# Edits to a minibinder against a SufE family protein

The target is a SufE family protein from Gammaproteobacteria.

Target sequence: MSNPANAPGNDCHPDIDQVQDQIVDEFSLFDDWLDRYQYIIDLGRKLEPLNDEQMRDEDLLPGCQSSVWLHASGNADLLEFKANSDAAIVSGLIYLLLRVYSGRSAREIIESEPRFVTELGLGQHLSATRANGLRAMLEAIQTHAREALRHERN

Starting binder sequence: MTEEEKILNLVTVIAEDEQELLIFLGTIEKRAGVSAEELVKSVKGMGLSPEERFEKLKEAIREFIERLFKEGKLKNQ

All structures and binding outcomes described here are computed predictions, and none is an experimental measurement.

## Trial 1: I14→V

Binder I14, in helix 1, rests against target Y37 and I89, and its backbone hydrogen-bonds to target R130. Shortening it to valine leaves predicted binding about the same, so the edit is not kept. V14 retains Y37 and the backbone bond but loses I89, while binder I23 loses target S127. Neither lost contact appears essential.

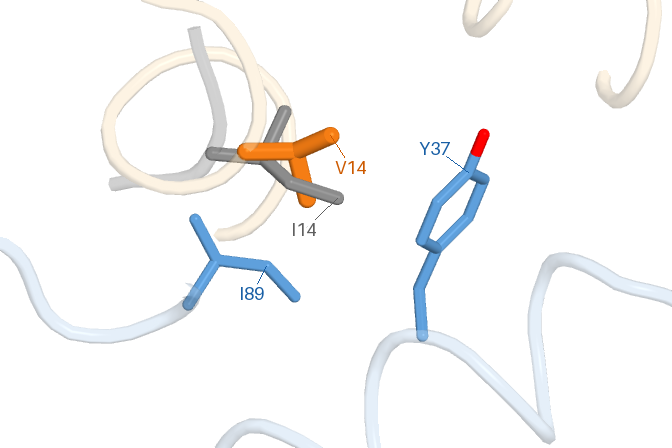
I14→V beside target Y37 and I89, with the old side chain gray, the new one orange and target residues blue. Each close-up shows one of several predicted models, with close polar atoms joined by dashes; a bond that most other predictions lack is treated as absent in the text.

## Trial 2: T27→N

Binder T27, in helix 2, lies against target W33 and L34. Asparagine here is favored by the calculation, and this variant becomes the best design so far. N27 keeps L34 and gives up W33, so added contacts do not explain the gain. Threonine, which branches close to the backbone, may simply fit this spot poorly.

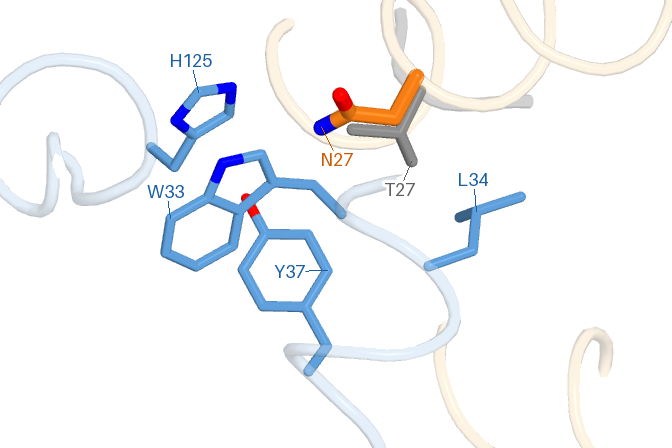
T27→N with target W33, L34, Y37 and H125.

## Trial 3: S42→E

Binder S42, in helix 3, has no lasting contact with the target. The prediction is essentially unchanged with glutamate, and serine stays. E42 also makes no steady contact, which probably explains why the added charge matters little.

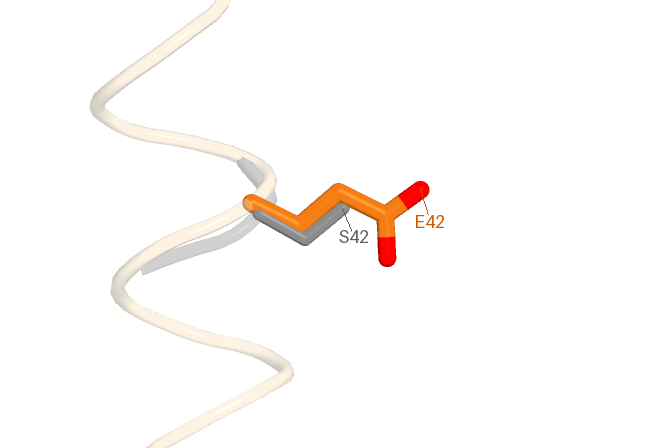
S42→E, with no target residue near enough to be shown.

## Trial 4: I28→E

Binder I28, in helix 2, makes a hydrophobic contact with target L34. Glutamate is predicted to destabilize the complex severely and is dropped. The variant has no reliable modelled placement on the target. A carboxylate is likely a poor neighbor for L34, and the nearby acidic target residues D32 and D35 may repel it.

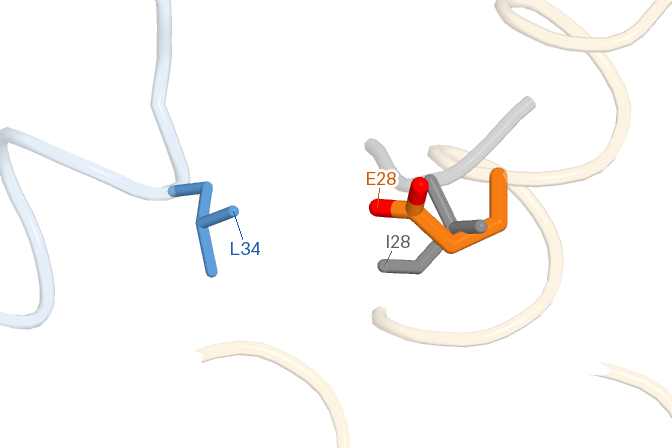
I28→E next to target L34.

## Trial 5: R31→Q

Binder R31, in helix 2, forms salt bridges with target D32 and D35 and leans on target L34. With glutamine, predicted binding is much weaker, so arginine stays. Q31 touches only D32. Binder I14 gains target I89 and binder N27 hydrogen-bonds to target Y37, but these apparently cannot make up for the lost charge pairing.

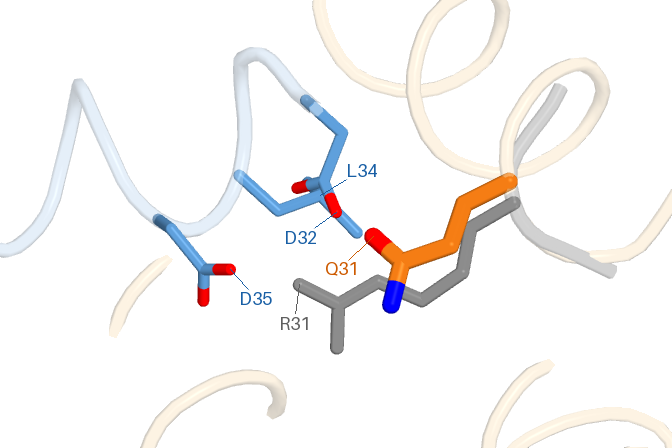
R31→Q with target D32, L34 and D35.

## Trial 6: R31→H

Histidine now replaces binder R31, the partner of target D32, D35 and L34. The variant comes out far behind in the prediction and is discarded. No dependable binding arrangement emerges. Histidine is shorter than arginine and mostly uncharged at neutral pH, so both replacements suggest that this acidic patch needs a long, positive side chain.

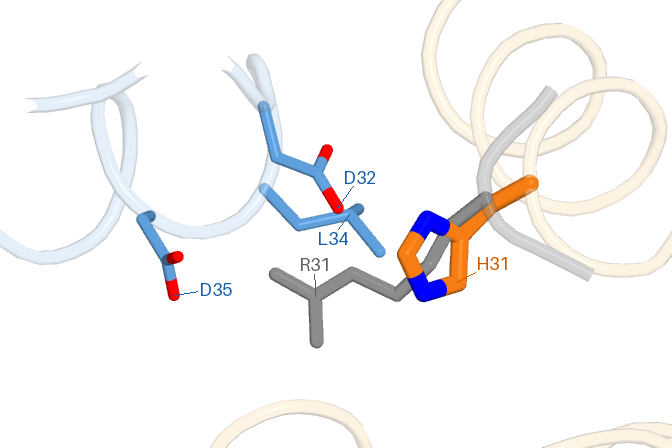
R31→H with target D32, L34 and D35.

## Trial 7: K44→E

This edit reverses the charge of binder K44, a helix 3 residue with no persistent target contact. The calculation shows no clear preference, and lysine remains. E44 does not engage the target either. Like position 42, it seems to lie outside the binding surface.

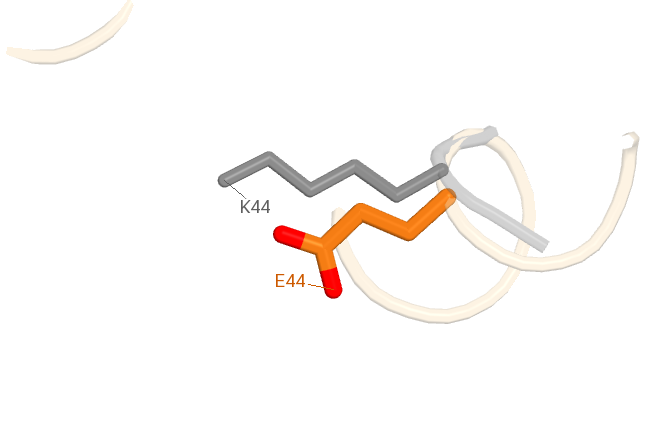
K44→E, with no target residue within drawing range.

## Trial 8: I14→E

In the best design so far, binder I14 touches target Y37 and keeps its backbone hydrogen bond to target R130. Glutamate is predicted to stabilize the complex, and the edit is carried forward alongside T27→N.

E14 preserves the backbone bond and trades Y37 for target I41. Binder K6, I7 and D17 gain target Q38, L34 and T129, respectively, the last through a hydrogen bond. Binder V13 loses I41 and binder F24 loses L34. The benefit may come from this resettling of helix 1 and the following loop, since E14 forms no salt bridge of its own.

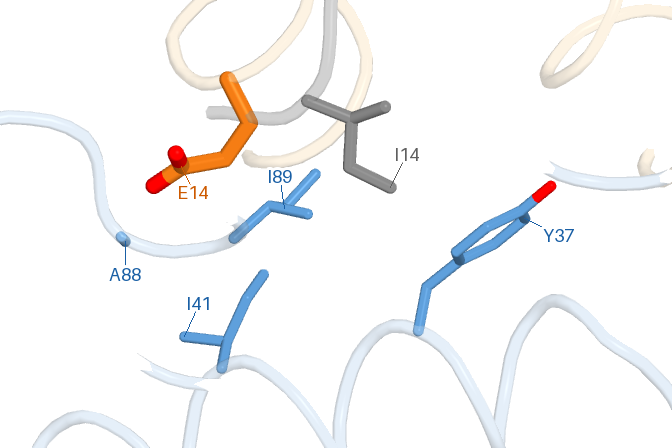
I14→E with target Y37, I41, A88 and I89.

## Trial 9: I23→M

Binder I23, in helix 2, sits against S127 in a target loop. Methionine comes out about level in the prediction and is not adopted. M23 reaches target H125 and L126 as well as S127. Its flexible chain seems to be accommodated, but the wider contact brings no evident advantage.

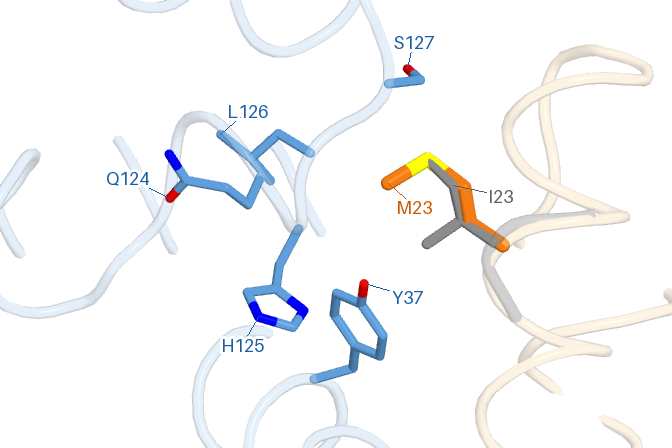
I23→M with target Y37, Q124, H125, L126 and S127.

## Trial 10: E20→P

Binder E20, early in helix 2, contacts target S127 and R130 and forms a salt bridge with the latter. Proline is strongly disfavored by the calculation, and glutamate is retained. The binder's position on the target becomes uncertain. Proline removes the charge that pairs with R130 and may also distort the helix, and this trial cannot separate the two effects.

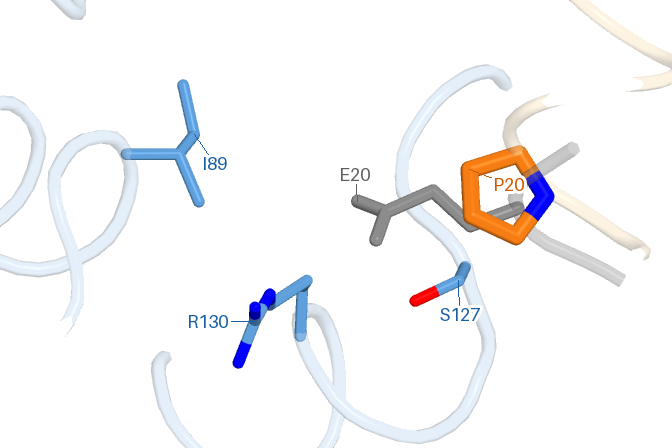
E20→P with target I89, S127 and R130.

## Trial 11: F24→W

Binder F24, in helix 2, rests on the ring of target Y37. Enlarging it to tryptophan makes predicted binding much weaker, so the edit is set aside.

W24 touches target W33, Y37 and I89 and hydrogen-bonds to Y37. Binder K6 gains target L34, and binder L10 and N27 gain W33. However, binder N27 and I28 both lose L34, and binder E14 loses target I41. The larger ring probably shifts the helices out of their preferred seating, despite its extra contacts.

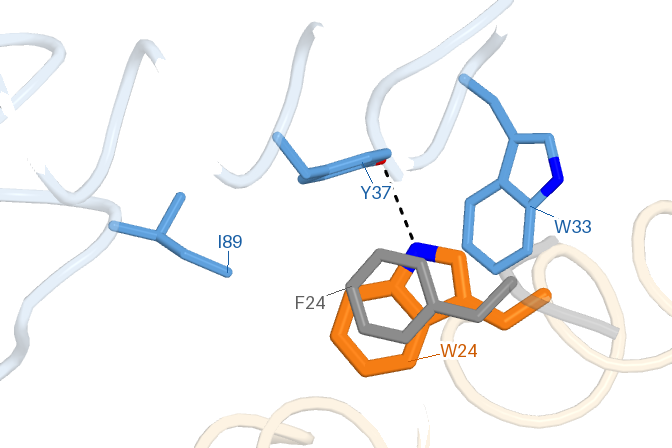
F24→W with target W33, Y37 and I89.

## Trial 12: Q19→S

Binder Q19, in helix 2, lies against target S127 and hydrogen-bonds to the backbone of target A128. Serine makes little difference to predicted binding, and the best design so far stands. S19 only grazes S127 and lacks the hydrogen bond. Meanwhile, binder E16 gains target Q65 and binder F24 gains target I89, which may offset the loss.

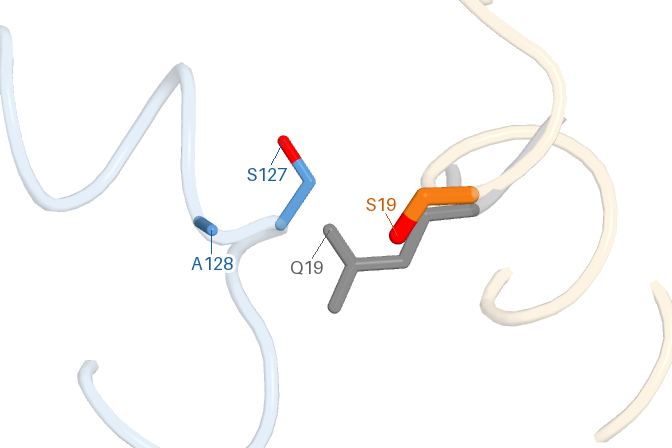
Q19→S with target S127 and A128.

## Trial 13: I28→A

Alanine trims back binder I28, which contacts target L34. The calculation treats the two designs about equally, so isoleucine stays. A28 hardly reaches L34, and binder I23 picks up target Y37. Bulk thus seems dispensable here, which suggests that glutamate's earlier penalty comes from its charge more than from the lost hydrophobic contact.

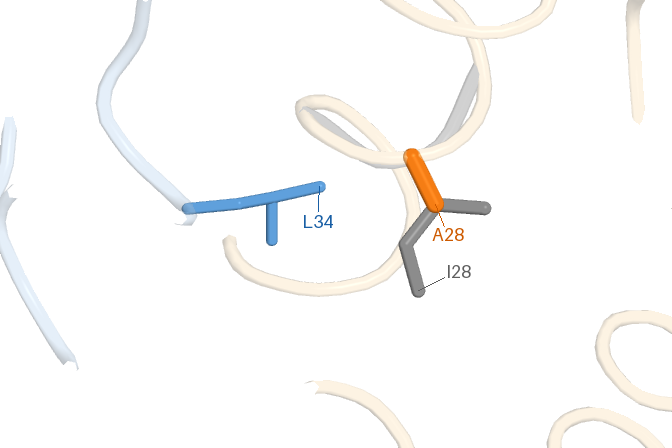
I28→A next to target L34.

## Trial 14: I23→F

Phenylalanine puts an aromatic ring in place of binder I23, the neighbor of target S127. It falls far behind in the prediction and is not kept. F23 touches target H125, L126 and S127, just as methionine does. Binder E20 gains a hydrogen bond to target Y37, while binder I28 loses target L34. The rigid ring may displace helix 2 where a flexible chain can adapt.

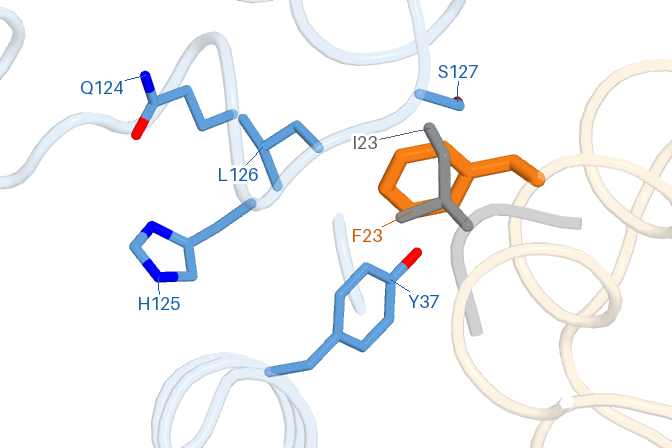
I23→F with target Y37, Q124, H125, L126 and S127.

## Trial 15: E16→L

Binder E16, in the loop between helices 1 and 2, hydrogen-bonds to target S66 and lies against target R130, forming a salt bridge with it. Leucine is predicted to destabilize the complex greatly, and the edit is dropped. The calculation finds no trustworthy docking for the variant. Leucine can make neither polar interaction, so their loss is the likely cause.

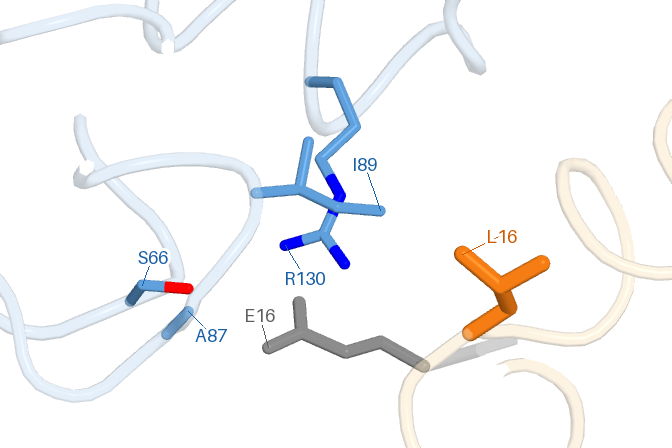
E16→L, laid onto the earlier design's pose, with target S66, A87, I89 and R130.

## Trial 16: E14→H

Binder E14 contacts target I41, and its backbone hydrogen-bonds to target R130. Predicted binding holds roughly steady with histidine, and glutamate remains. H14 keeps both interactions and adds target I89. A negative charge therefore seems unnecessary. Glutamate and histidine are both polar and both reach I41, which isoleucine and valine here do not.

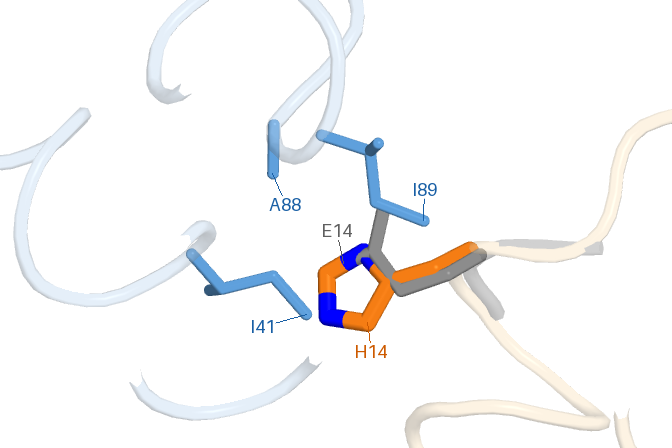
E14→H with target I41, A88 and I89.

## Trial 17: E20→D

Aspartate shortens binder E20, which touches target S127 and forms a salt bridge with target R130. The edit is neither favored nor disfavored to any clear degree and is not adopted. D20 keeps the salt bridge and hydrogen-bonds to S127. Binder I23 gains target L126, while binder D17 loses its bond to target T129. The carboxylate appears to matter more than chain length.

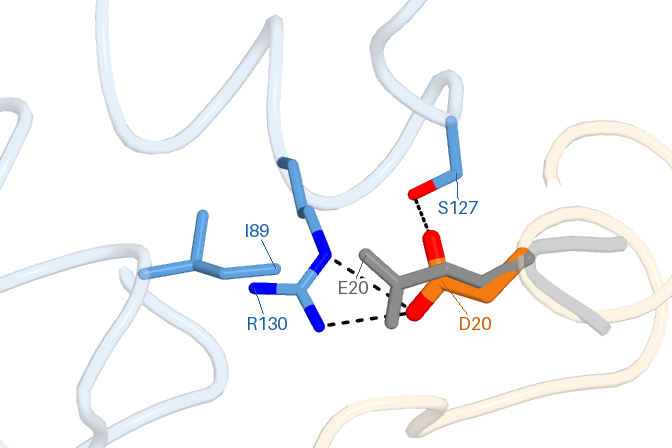
E20→D with target I89, S127 and R130.

## Trial 18: N27→G

Glycine removes the side chain of binder N27, which rests against target L34. The variant finishes about even in the prediction, so asparagine stays. G27 makes only faint contact with L34. This supports the inference that the earlier gain at this position comes from removing threonine, with little owed to asparagine's amide.

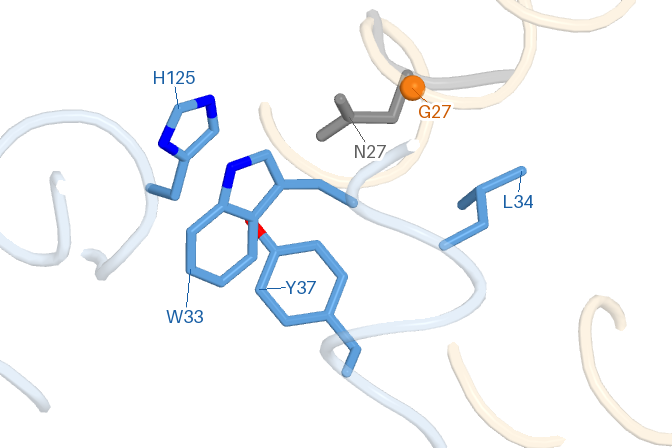
N27→G with target W33, L34, Y37 and H125.

## Trial 19: Q19→N

Asparagine shortens binder Q19, which touches target S127 and hydrogen-bonds to the backbone of target A128. Predicted binding is weaker, and glutamine is kept. N19 loses the hydrogen bond and only brushes S127. The tolerated serine does the same, so these losses alone do not explain the result. Asparagine lacks the contacts gained elsewhere with serine, which may account for the difference.

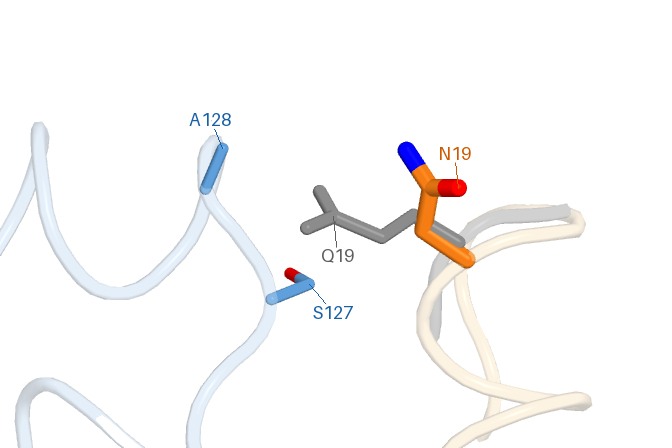
Q19→N with target S127 and A128.

## The best design

The best design overall carries I14→E + T27→N. It comes out far ahead of the starting binder in the prediction, and its interface is modelled with confidence.

Final binder sequence: MTEEEKILNLVTVEAEDEQELLIFLGNIEKRAGVSAEELVKSVKGMGLSPEERFEKLKEAIREFIERLFKEGKLKNQ

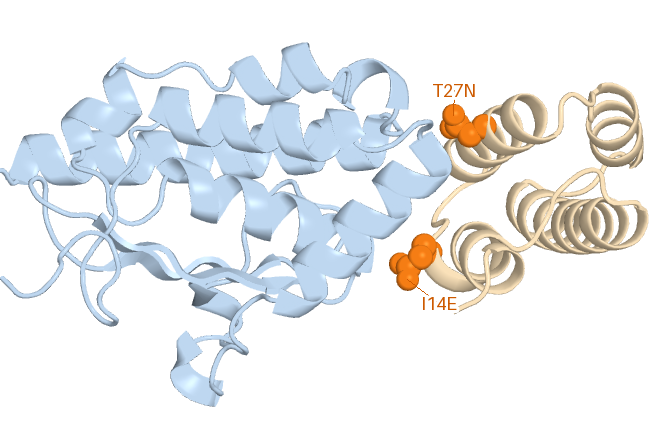
The final complex, with the target pale blue, the binder pale orange and the side chains that differ from the start as orange spheres.

## What the predictions favor against this target

The predictions favor charge pairing on either side of a hydrophobic patch. On one side, binder R31 meets target D32 and D35, and neither glutamine nor histidine can stand in for it. On the other, acidic binder residues 16 and 20 pair with target R130. Position 16 also bonds to target S66, and position 20 accepts either glutamate or aspartate.

Between them, binder I7, L10, F24, N27 and I28 cover target L34 and Y37. The calculation prefers phenylalanine to tryptophan at 24, isoleucine or methionine at 23, and an uncharged residue such as isoleucine or alanine at 28. Asparagine or glycine suits 27. Position 14 does best with glutamate or histidine reaching target I41 while its backbone bonds to R130, and glutamine or serine serves at 19. Acidic edits at 42 and 44, away from the interface, have little predicted effect.

The edits to avoid, according to these predictions, are those that remove the charge at 16, 20 or 31, place an acid at 28, or put a larger ring at 23 or 24, along with the less costly asparagine at 19. Extra contacts alone do not signal stronger predicted binding on this surface.